Swap by swap: a nanobody against an AraC-type arabinose-binding/dimerisation domain

The starting design was a 123-residue nanobody (VHH) that could not be placed on its target with any confidence. That target was an AraC-type arabinose-binding/dimerisation domain-containing protein from the Patescibacteria group, possibly just one domain of it.

Target sequence: MKIDKTKHFDQDGFSGDFYVSNEDKKGFNALRVSVHGKHPRKKMIDTTRVYFVIDGEGTFTLNETKHNAKKNDLFVVEPGNEYEYEGTMNLFEFNVSPNNSFKAELL

Starting nanobody: EVQLVESGGGLVQPGGSLRLSCAASGFDDFFNAIIGWVRRAPGKGEELVARIIPFENATYYADSVKGRFTISADISKNTAYLQMNSLRVEDTAVYYCARLPNRRRRRREKPIWGQGTLVTVSS

Predicted complex (target, then binder):
């Protein structure tokens, strides 16, 4: 299945486009994220969140550990873990949520 | 013009459940909205009970309600919900739905409030 249209989101410090949204109820989503600031800290509840760095640079803090982020890096946040990020970068984000909840807690 | 209309309040016994609804109209972009439930009890200040960012199902809960209340949204209906379980007498308040500021797009944006719906938890 080829995805021909997207749904845009725009928040403070990050924006992007869903190719597969939570509303599509596919058990996953898929989106491109443009980072131009700070993403708030979140805890994954029942969703595995995967980030791939397309280009640019920044940092990901996974639980207590801060990582530099650069092109081709991949970060995985499993349920129960916390993350935040900041920078000037483009990401591919993929979430696996078989029950279609996509739950995350803002901290 | 943006409007928020709450419903689902009422009288319930301790341990009971209620589901509040917040129907939004006139929103340009409910998908990107930040929707919250705020409660006000007589003689007390406001308390942010729960908050959701619908497009990513990112939620926040006050410690006083965590584990008992669940906020959700149905983007296709421009509606947010607050499922309140295991209700206690101290949950008695007027519950307001609000669109909270999105600083990215509108730095001078003020919250938009609904009219409120009364929840009374009493024996």
């Amino acid at each position: 299945m080829k995805i021909d249209k997207t749904k845009h989101f725009d928040q403070d410090g990050f924006s992007g486009d869903f190719y597969v949204s939570n509303e599509d109820k596919k058990g996953f989503n898929a989106l491109r994220v443009s980072v131009h600031g700070k993403h708030p800290r979140k805890k994954m509840i029942d969703t595995t969140r995967v980030y791939f760095v397309i280009d640019g640079e920044g940092t990901f803090t996974l639980n207590e550990t801060k990582h530099n982020a650069k092109k081709n890096d991949l970060f995985v946040v499993e349920p129960g873990n916390e993350y935040e990020y900041e920078g000037t970068m483009n990401l591919f984000e993929f979430n696996v949520s078989p029950n279609n909840s996509f739950k995350a807690e803002l901290l | 013009e943006v409007q928020l209309v709450e419903s689902g309040g009422g009288l319930v016994q301790p341990g009971g459940s209620l589901r509040l609804s917040c129907a939004a109209s006139g929103f340009d972009d409910f998908f990107n909205a930040i929707i919250g439930w705020v409660r006000r009890a007589p003689g007390k200040g406001e308390e942010l009970v729960a908050r959701i960012i619908p497009f990513e199902n990112a939620t926040y809960y006050a410690d006083s309600v965590k584990g008992r209340f669940t906020i959700s949204a149905d983007i296709s209906k421009n509606t947010a919900y607050l499922q309140m379980n295991s209700l206690r007498v101290e949950d008695t308040a007027v519950y307001y739905c609000a669109r909270l500021p999105n600083r990215r797009r509108r730095r001078r944006e003020k919250p938009i409030w609904g009219q409120g719906t009364l929840v009374t938890v009493s024996s």

Every structure and effect on binding here was computed, not measured. Residues are numbered sequentially along each chain, not by an antibody scheme, and belong to the nanobody unless marked as the target's. Each trial was built on and compared with the best design so far, called the reference.

Trial 1. Under N32L+N57T, interaction with the target was predicted to be disfavoured. The swaps removed amide side chains from CDR1 and CDR2, but neither design had a reliable pose, so contacts could not explain the loss. The start remained the reference.

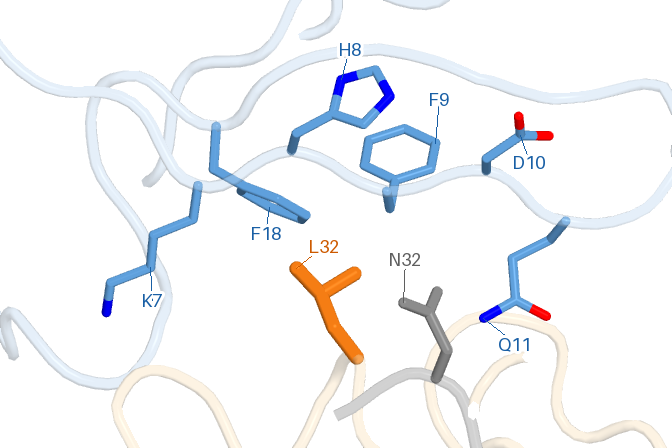
N32L near target F9, D10 and Q11, with the old side chain gray, the new one orange and target residues blue. Only one of the repeated predictions is pictured each time, with dashes for its possible hydrogen bonds; a bond that most other predictions lack is treated as absent in the text.

Trial 2. With L100R+N102G, modelled binding improved. The nanobody now had a defined pose, in which the backbone of G102 in CDR3 hydrogen-bonded to the backbone of target D12, a loop residue. R100 made no lasting contact. Glycine may have let CDR3 settle, or arginine may have reshaped the loop, but neither swap was tested alone. This became the reference.

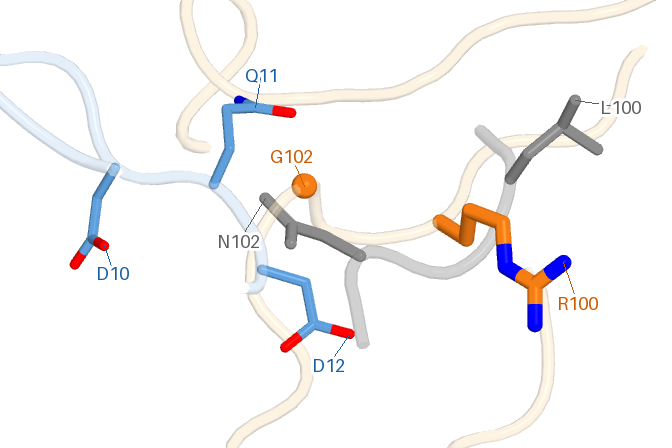
L100R and N102G with target D10, Q11 and D12.

Trial 3. Variant A58D+R103Y gave a large loss in predicted affinity. In the reference, A58 in CDR2 rested against target K42, while R103 in CDR3 lay along target D10 and Q11, forming a salt bridge with the aspartate. The variant had no dependable pose. Putting charge at a small packing site and removing a charge pair were both plausible causes, and neither swap was kept.

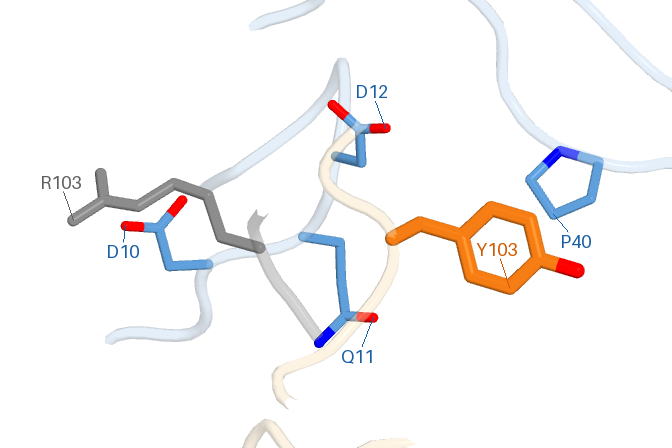
R103Y laid onto the earlier design's pose, beside target D10, Q11, D12 and P40.

Trial 4. In terms of computed binding, G102T was neither a gain nor a loss. The backbone bond to target D12 went, and threonine instead packed against target Q11 and hydrogen-bonded to it. N32 also switched from its backbone to its side chain in bonding to that glutamine. The trade apparently came out even, and the reference stood.

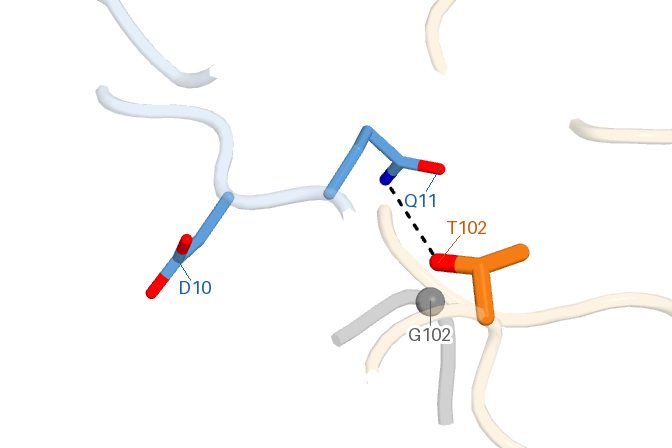
G102T next to target D10 and Q11.

Trial 5. For E56D+G102T, binding was expected to be stronger than the reference's. E56 in CDR2 had both packed against target K42 and formed a salt bridge with it; the shorter D56 kept only the bridge. T102 again exchanged the bond to target D12 for contact with target Q11, and N57 lost a backbone bond to target A104. Since G102T alone had been neutral, E56D was the likely source of the gain, perhaps because aspartate held the same charge pair with a less mobile side chain. Both swaps entered the reference.

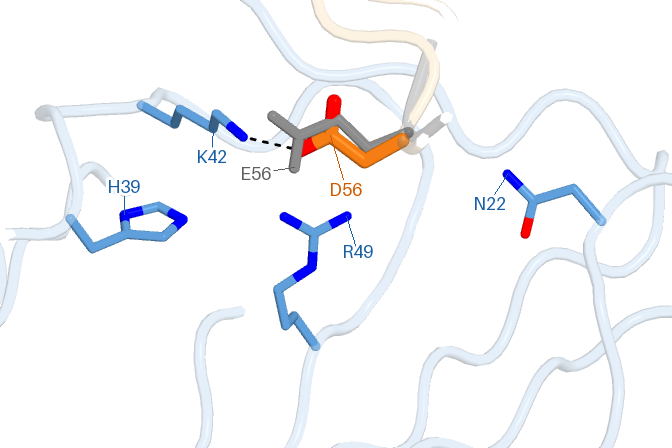
E56D among target N22, H39, K42 and R49.

Trial 6. Under F31D+I53F, the modelled interaction was strongly disfavoured. F31 in CDR1 had lain against target K7, F9 and F18, a largely aromatic strand surface, and I53 in CDR2 against target L106. Afterwards the nanobody could not be placed reliably. A carboxylate would be a poor partner for those rings, and phenylalanine may have been too bulky at 53, though the effects could not be separated. Both were discarded.

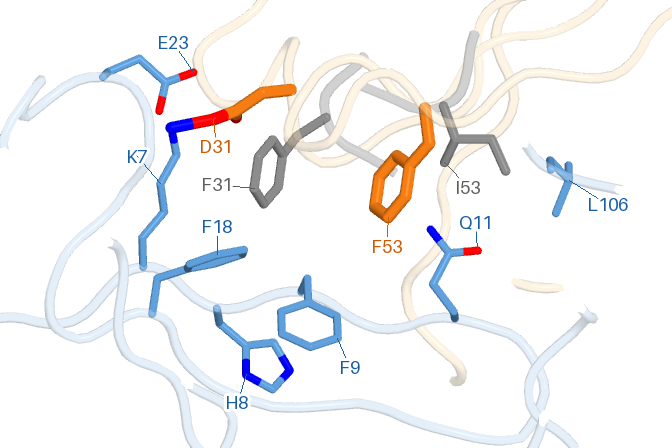
F31D and I53F with target K7, F9, F18 and L106.

Trial 7. With N57S, predicted binding was essentially untouched. N57 had hydrogen-bonded to the backbone of target S101, whereas the shorter serine only grazed target N22, S101, F102 and A104. That bond to a target loop therefore seemed to be worth little. The reference kept N57.

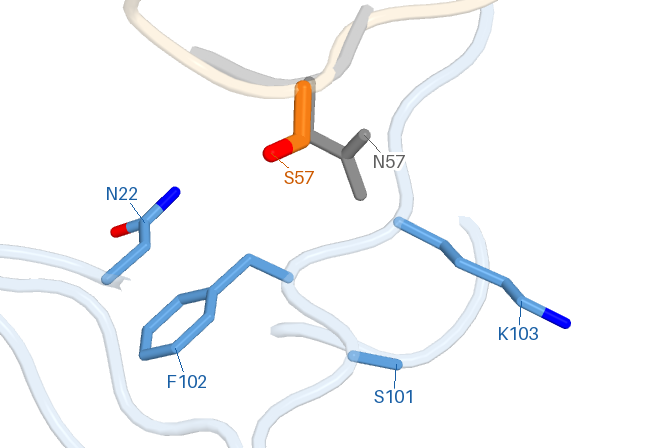
N57S near target N22, S101, F102 and K103.

Trial 8. Variant N57S+T102P showed no real change in computed affinity. Serine again gave up the bond to target S101, and proline merely brushed target D10 and Q11 where threonine had packed against the latter. R104 gained a salt bridge with target D10, which may have offset those losses. The reference was unchanged.

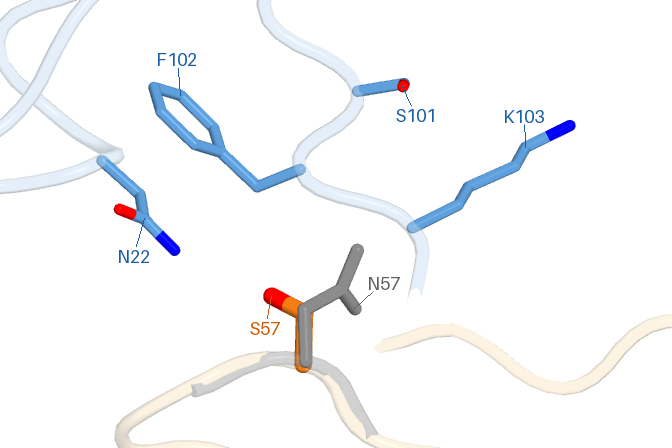
The N57S swap of this pair, with target N22, S101, F102 and K103.

Trial 9. In predicted binding, R103W was level with the reference. Tryptophan gave up arginine's salt bridge with target D10, but spread over target F14, K38, H39 and P40 and made hydrogen bonds with target Q11 and the backbone of target D12. T102 and R104 picked up packing and a salt bridge, respectively, with target D12, while F55 came off target F14. A broad ring surface apparently could compensate for the charge pair, but the swap was not adopted.

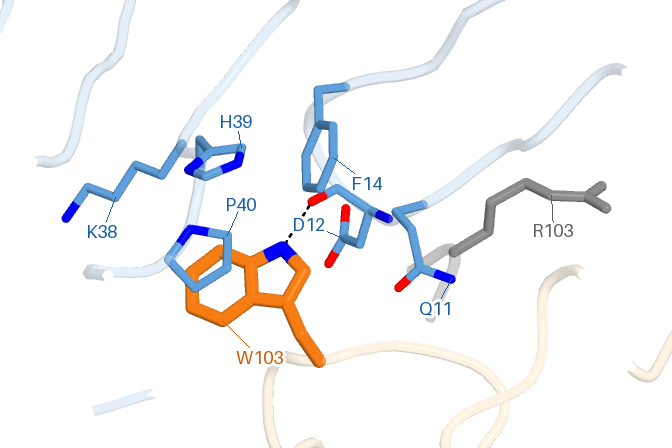
R103W with target F14, K38, H39 and P40, the old binder laid onto the new pose.

Trial 10. For T102G+R107G, binding was expected to be stronger than the reference's. Glycine at 102 lost threonine's packing against target Q11 and only skimmed that stretch, while R103 regained contact with the glutamine. Position 107 had no steady contact before or after. Threonine and glycine had tied at 102 earlier, which hinted at R107G, perhaps through less charge crowding in an arginine-rich CDR3, but that swap was never isolated. Both were carried forward.

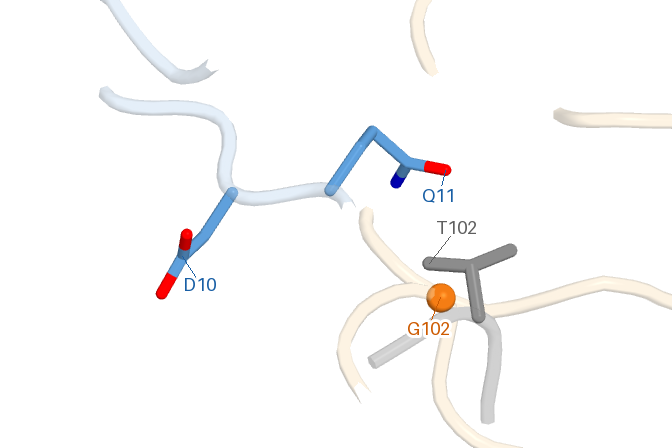
T102G beside target D10 and Q11.

Trial 11. Under D56E+R100I, interaction was predicted to be heavily disfavoured. E56 kept the salt bridge with target K42, and neither residue at 100 held a target contact. The changes lay elsewhere: F55, N57 and R103 gained backbone hydrogen bonds, while N32, F55 and A58 lost their packing against target D10, F14 and K42, respectively. This suggested that the loops had shifted into a poorer fit, through either swap or both. The reference stayed.

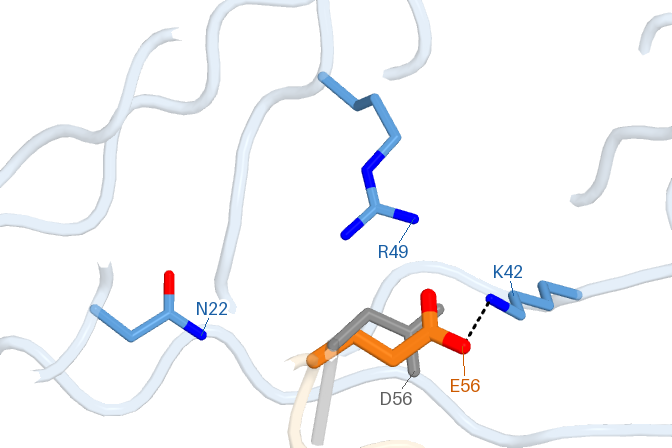
D56E with target N22, K42 and R49.

Trial 12. With F55I+G102Y, modelled binding was badly compromised. F55 in CDR2 had nestled among target F9, Q11, F14 and F18, and G102 had lightly touched target D10 to D12. No trustworthy pose remained. Isoleucine probably could not cover the aromatic patch as a flat ring did, although tyrosine's bulk at 102 might also have been responsible. Neither was retained.

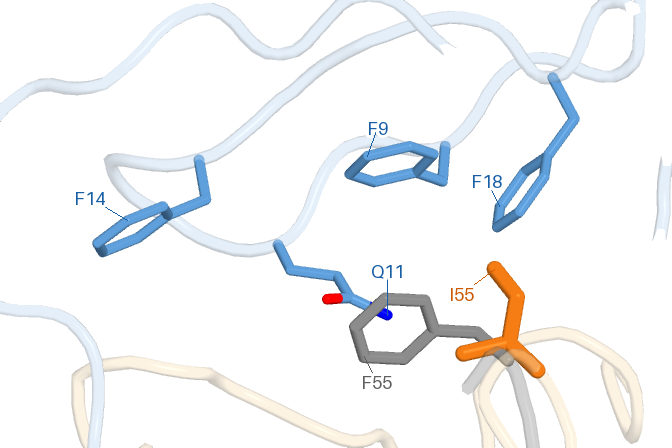
F55I among target F9, Q11, F14 and F18.

Trial 13. Variant D56N+R103P suffered a large drop in computed affinity. Neutral N56 lost the salt bridge with target K42 and hardly reached the surface. P103 still packed along target D10 to D12 but had no charge to offer. R104 and R106 formed new bridges with target D10 and D12, respectively, evidently without making up the loss. The missing charge pairs or a stiffened CDR3 could have been the cause, and the pair was dropped.

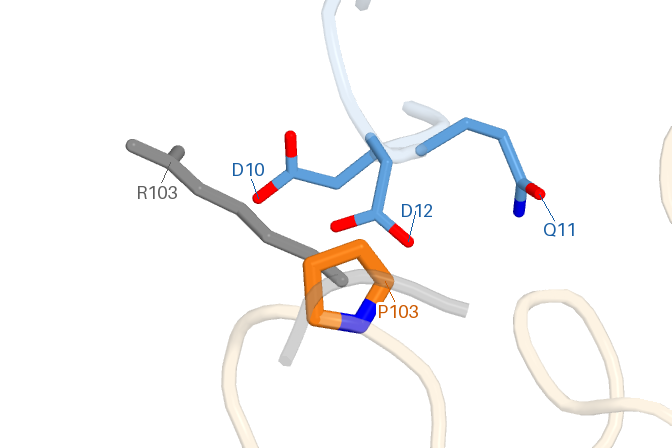
R103P alongside target D10, Q11 and D12.

Trial 14. In terms of modelled binding, N32D+G102K was neither a step forward nor a step back. D32 preserved asparagine's hydrogen bonds with target D10 and Q11 and its packing against target F9, while K102 bonded to the backbone of target D10. F55 and N57 gained backbone bonds, but positions 32 and 103 stopped packing against target D10, I53 against target L106, and F55 against target F14. Gains and losses seemed to cancel, and the reference held.

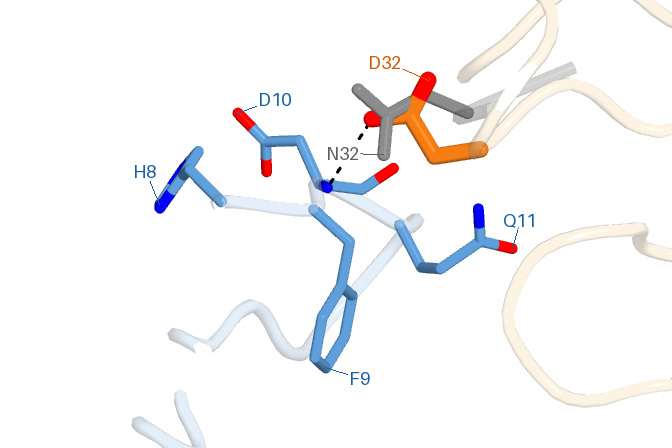
N32D beside target H8, F9, D10 and Q11.

Trial 15. For A58M, binding was expected to be far weaker than the reference's. Alanine's methyl group had sat against target K42, and with methionine there was no convincing pose. As a lone swap, this tied the loss to position 58. The simplest reading was a lack of room, which also fitted the A58D pair in trial 3. Alanine stayed.

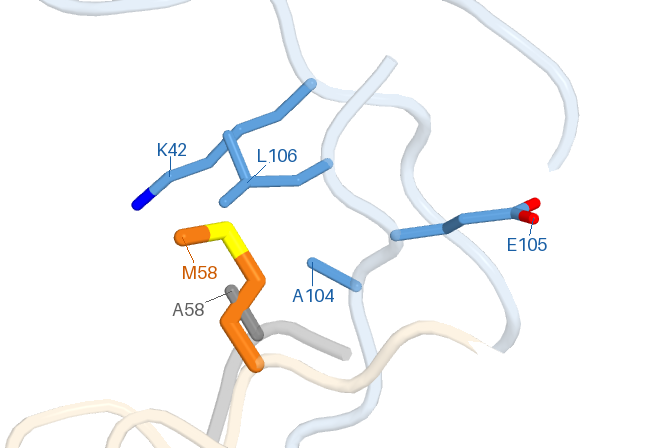
A58M with target K42, A104, E105 and L106.

Trial 16. Under D56E+N57S, the computed interaction was disfavoured. E56 kept the bridge with target K42, packed against it and reached target R49 for another salt bridge. S57 traded the bond to target S101 for packing against target F102. The added contacts did not explain the loss, but N57S had been neutral before, which made glutamate the likelier cause. Neither swap was kept.

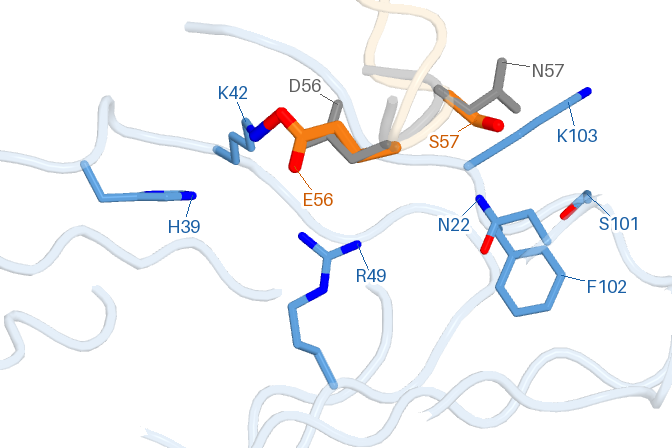
D56E and N57S near target K42, R49, S101 and F102.

Trial 17. With D56E+G102S, predicted binding was compromised. E56 added packing to its bridge with target K42, S102 bonded to the backbone of target D10 and leaned on target Q11, and N57 gained a backbone bond with target A104. Again, extra contacts did not mean a better design. Every return to glutamate had lost ground, supporting a preference for the shorter acid, and the reference retained D56 and G102.

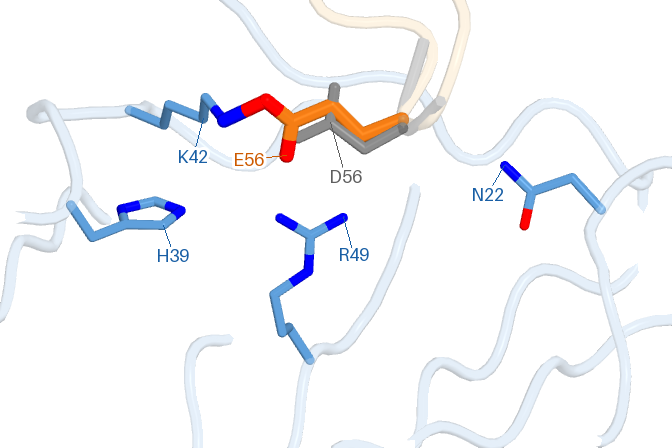
D56E shown with target N22, H39, K42 and R49.

Trial 18. In predicted binding, P54I was an improvement over the reference. Neither proline nor isoleucine made steady contact with the target, but A58 gained packing against target A104. Position 54 lay between the contacting I53 and F55, so lifting proline's backbone constraint may have let CDR2 seat better. The swap was kept.

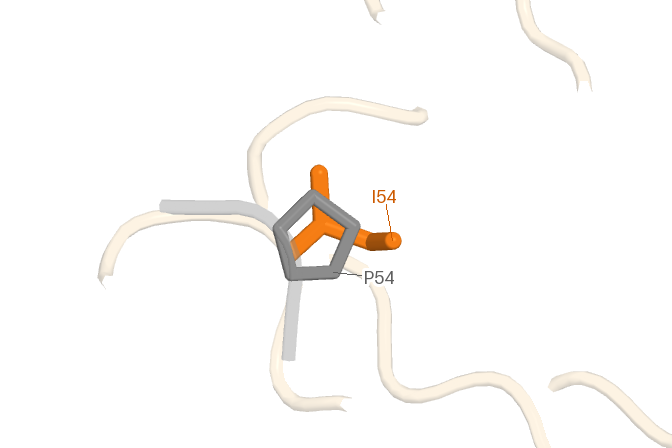
P54I, with no target residue close enough to be drawn.

The best design overall was therefore P54I+E56D+L100R+N102G+R107G, which had a confidently modelled interface and was predicted to bind far better than the start.

Final nanobody: EVQLVESGGGLVQPGGSLRLSCAASGFDDFFNAIIGWVRRAPGKGEELVARIIIFDNATYYADSVKGRFTISADISKNTAYLQMNSLRVEDTAVYYCARRPGRRRRGREKPIWGQGTLVTVSS

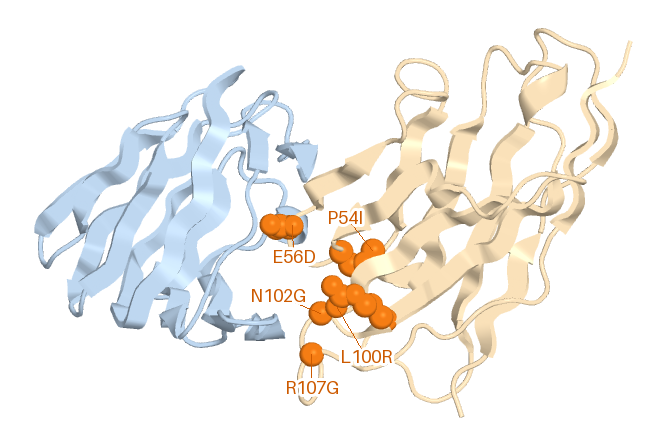
The final complex, with the target pale blue, the nanobody pale orange and side chains that differ from the start as orange spheres.

For this target, the predictions favoured a hydrophobic centre with matched charges around it. Aromatic F31 and F55 shared target F9 and F18, with F55 also reaching target F14, and aliphatic I53 met target L106. T59 paired its backbone with those of target A104 and L106, next to a position 58 that did best as a small alanine. Position 56 favoured a short acid facing target K42. In CDR3, R103 and R104 paired with target D10 and D12, while G102 bonded to the latter's backbone. N32 hydrogen-bonded to target D10 and Q11, a job aspartate could also do. Framework K66 bridged to target E105 and I75 packed against target E23, though neither was varied.

The predictions tolerated serine at 57, tryptophan at 103 and several residues at 102, and they preferred isoleucine to proline at 54, away from direct contact. They argued most clearly against bulk at 58 and glutamate at 56. Removing the ring at 31 or 55, neutralising 56, or putting isoleucine at 100 also looked risky, as did the swaps paired with them, since those large losses could not be assigned to one partner.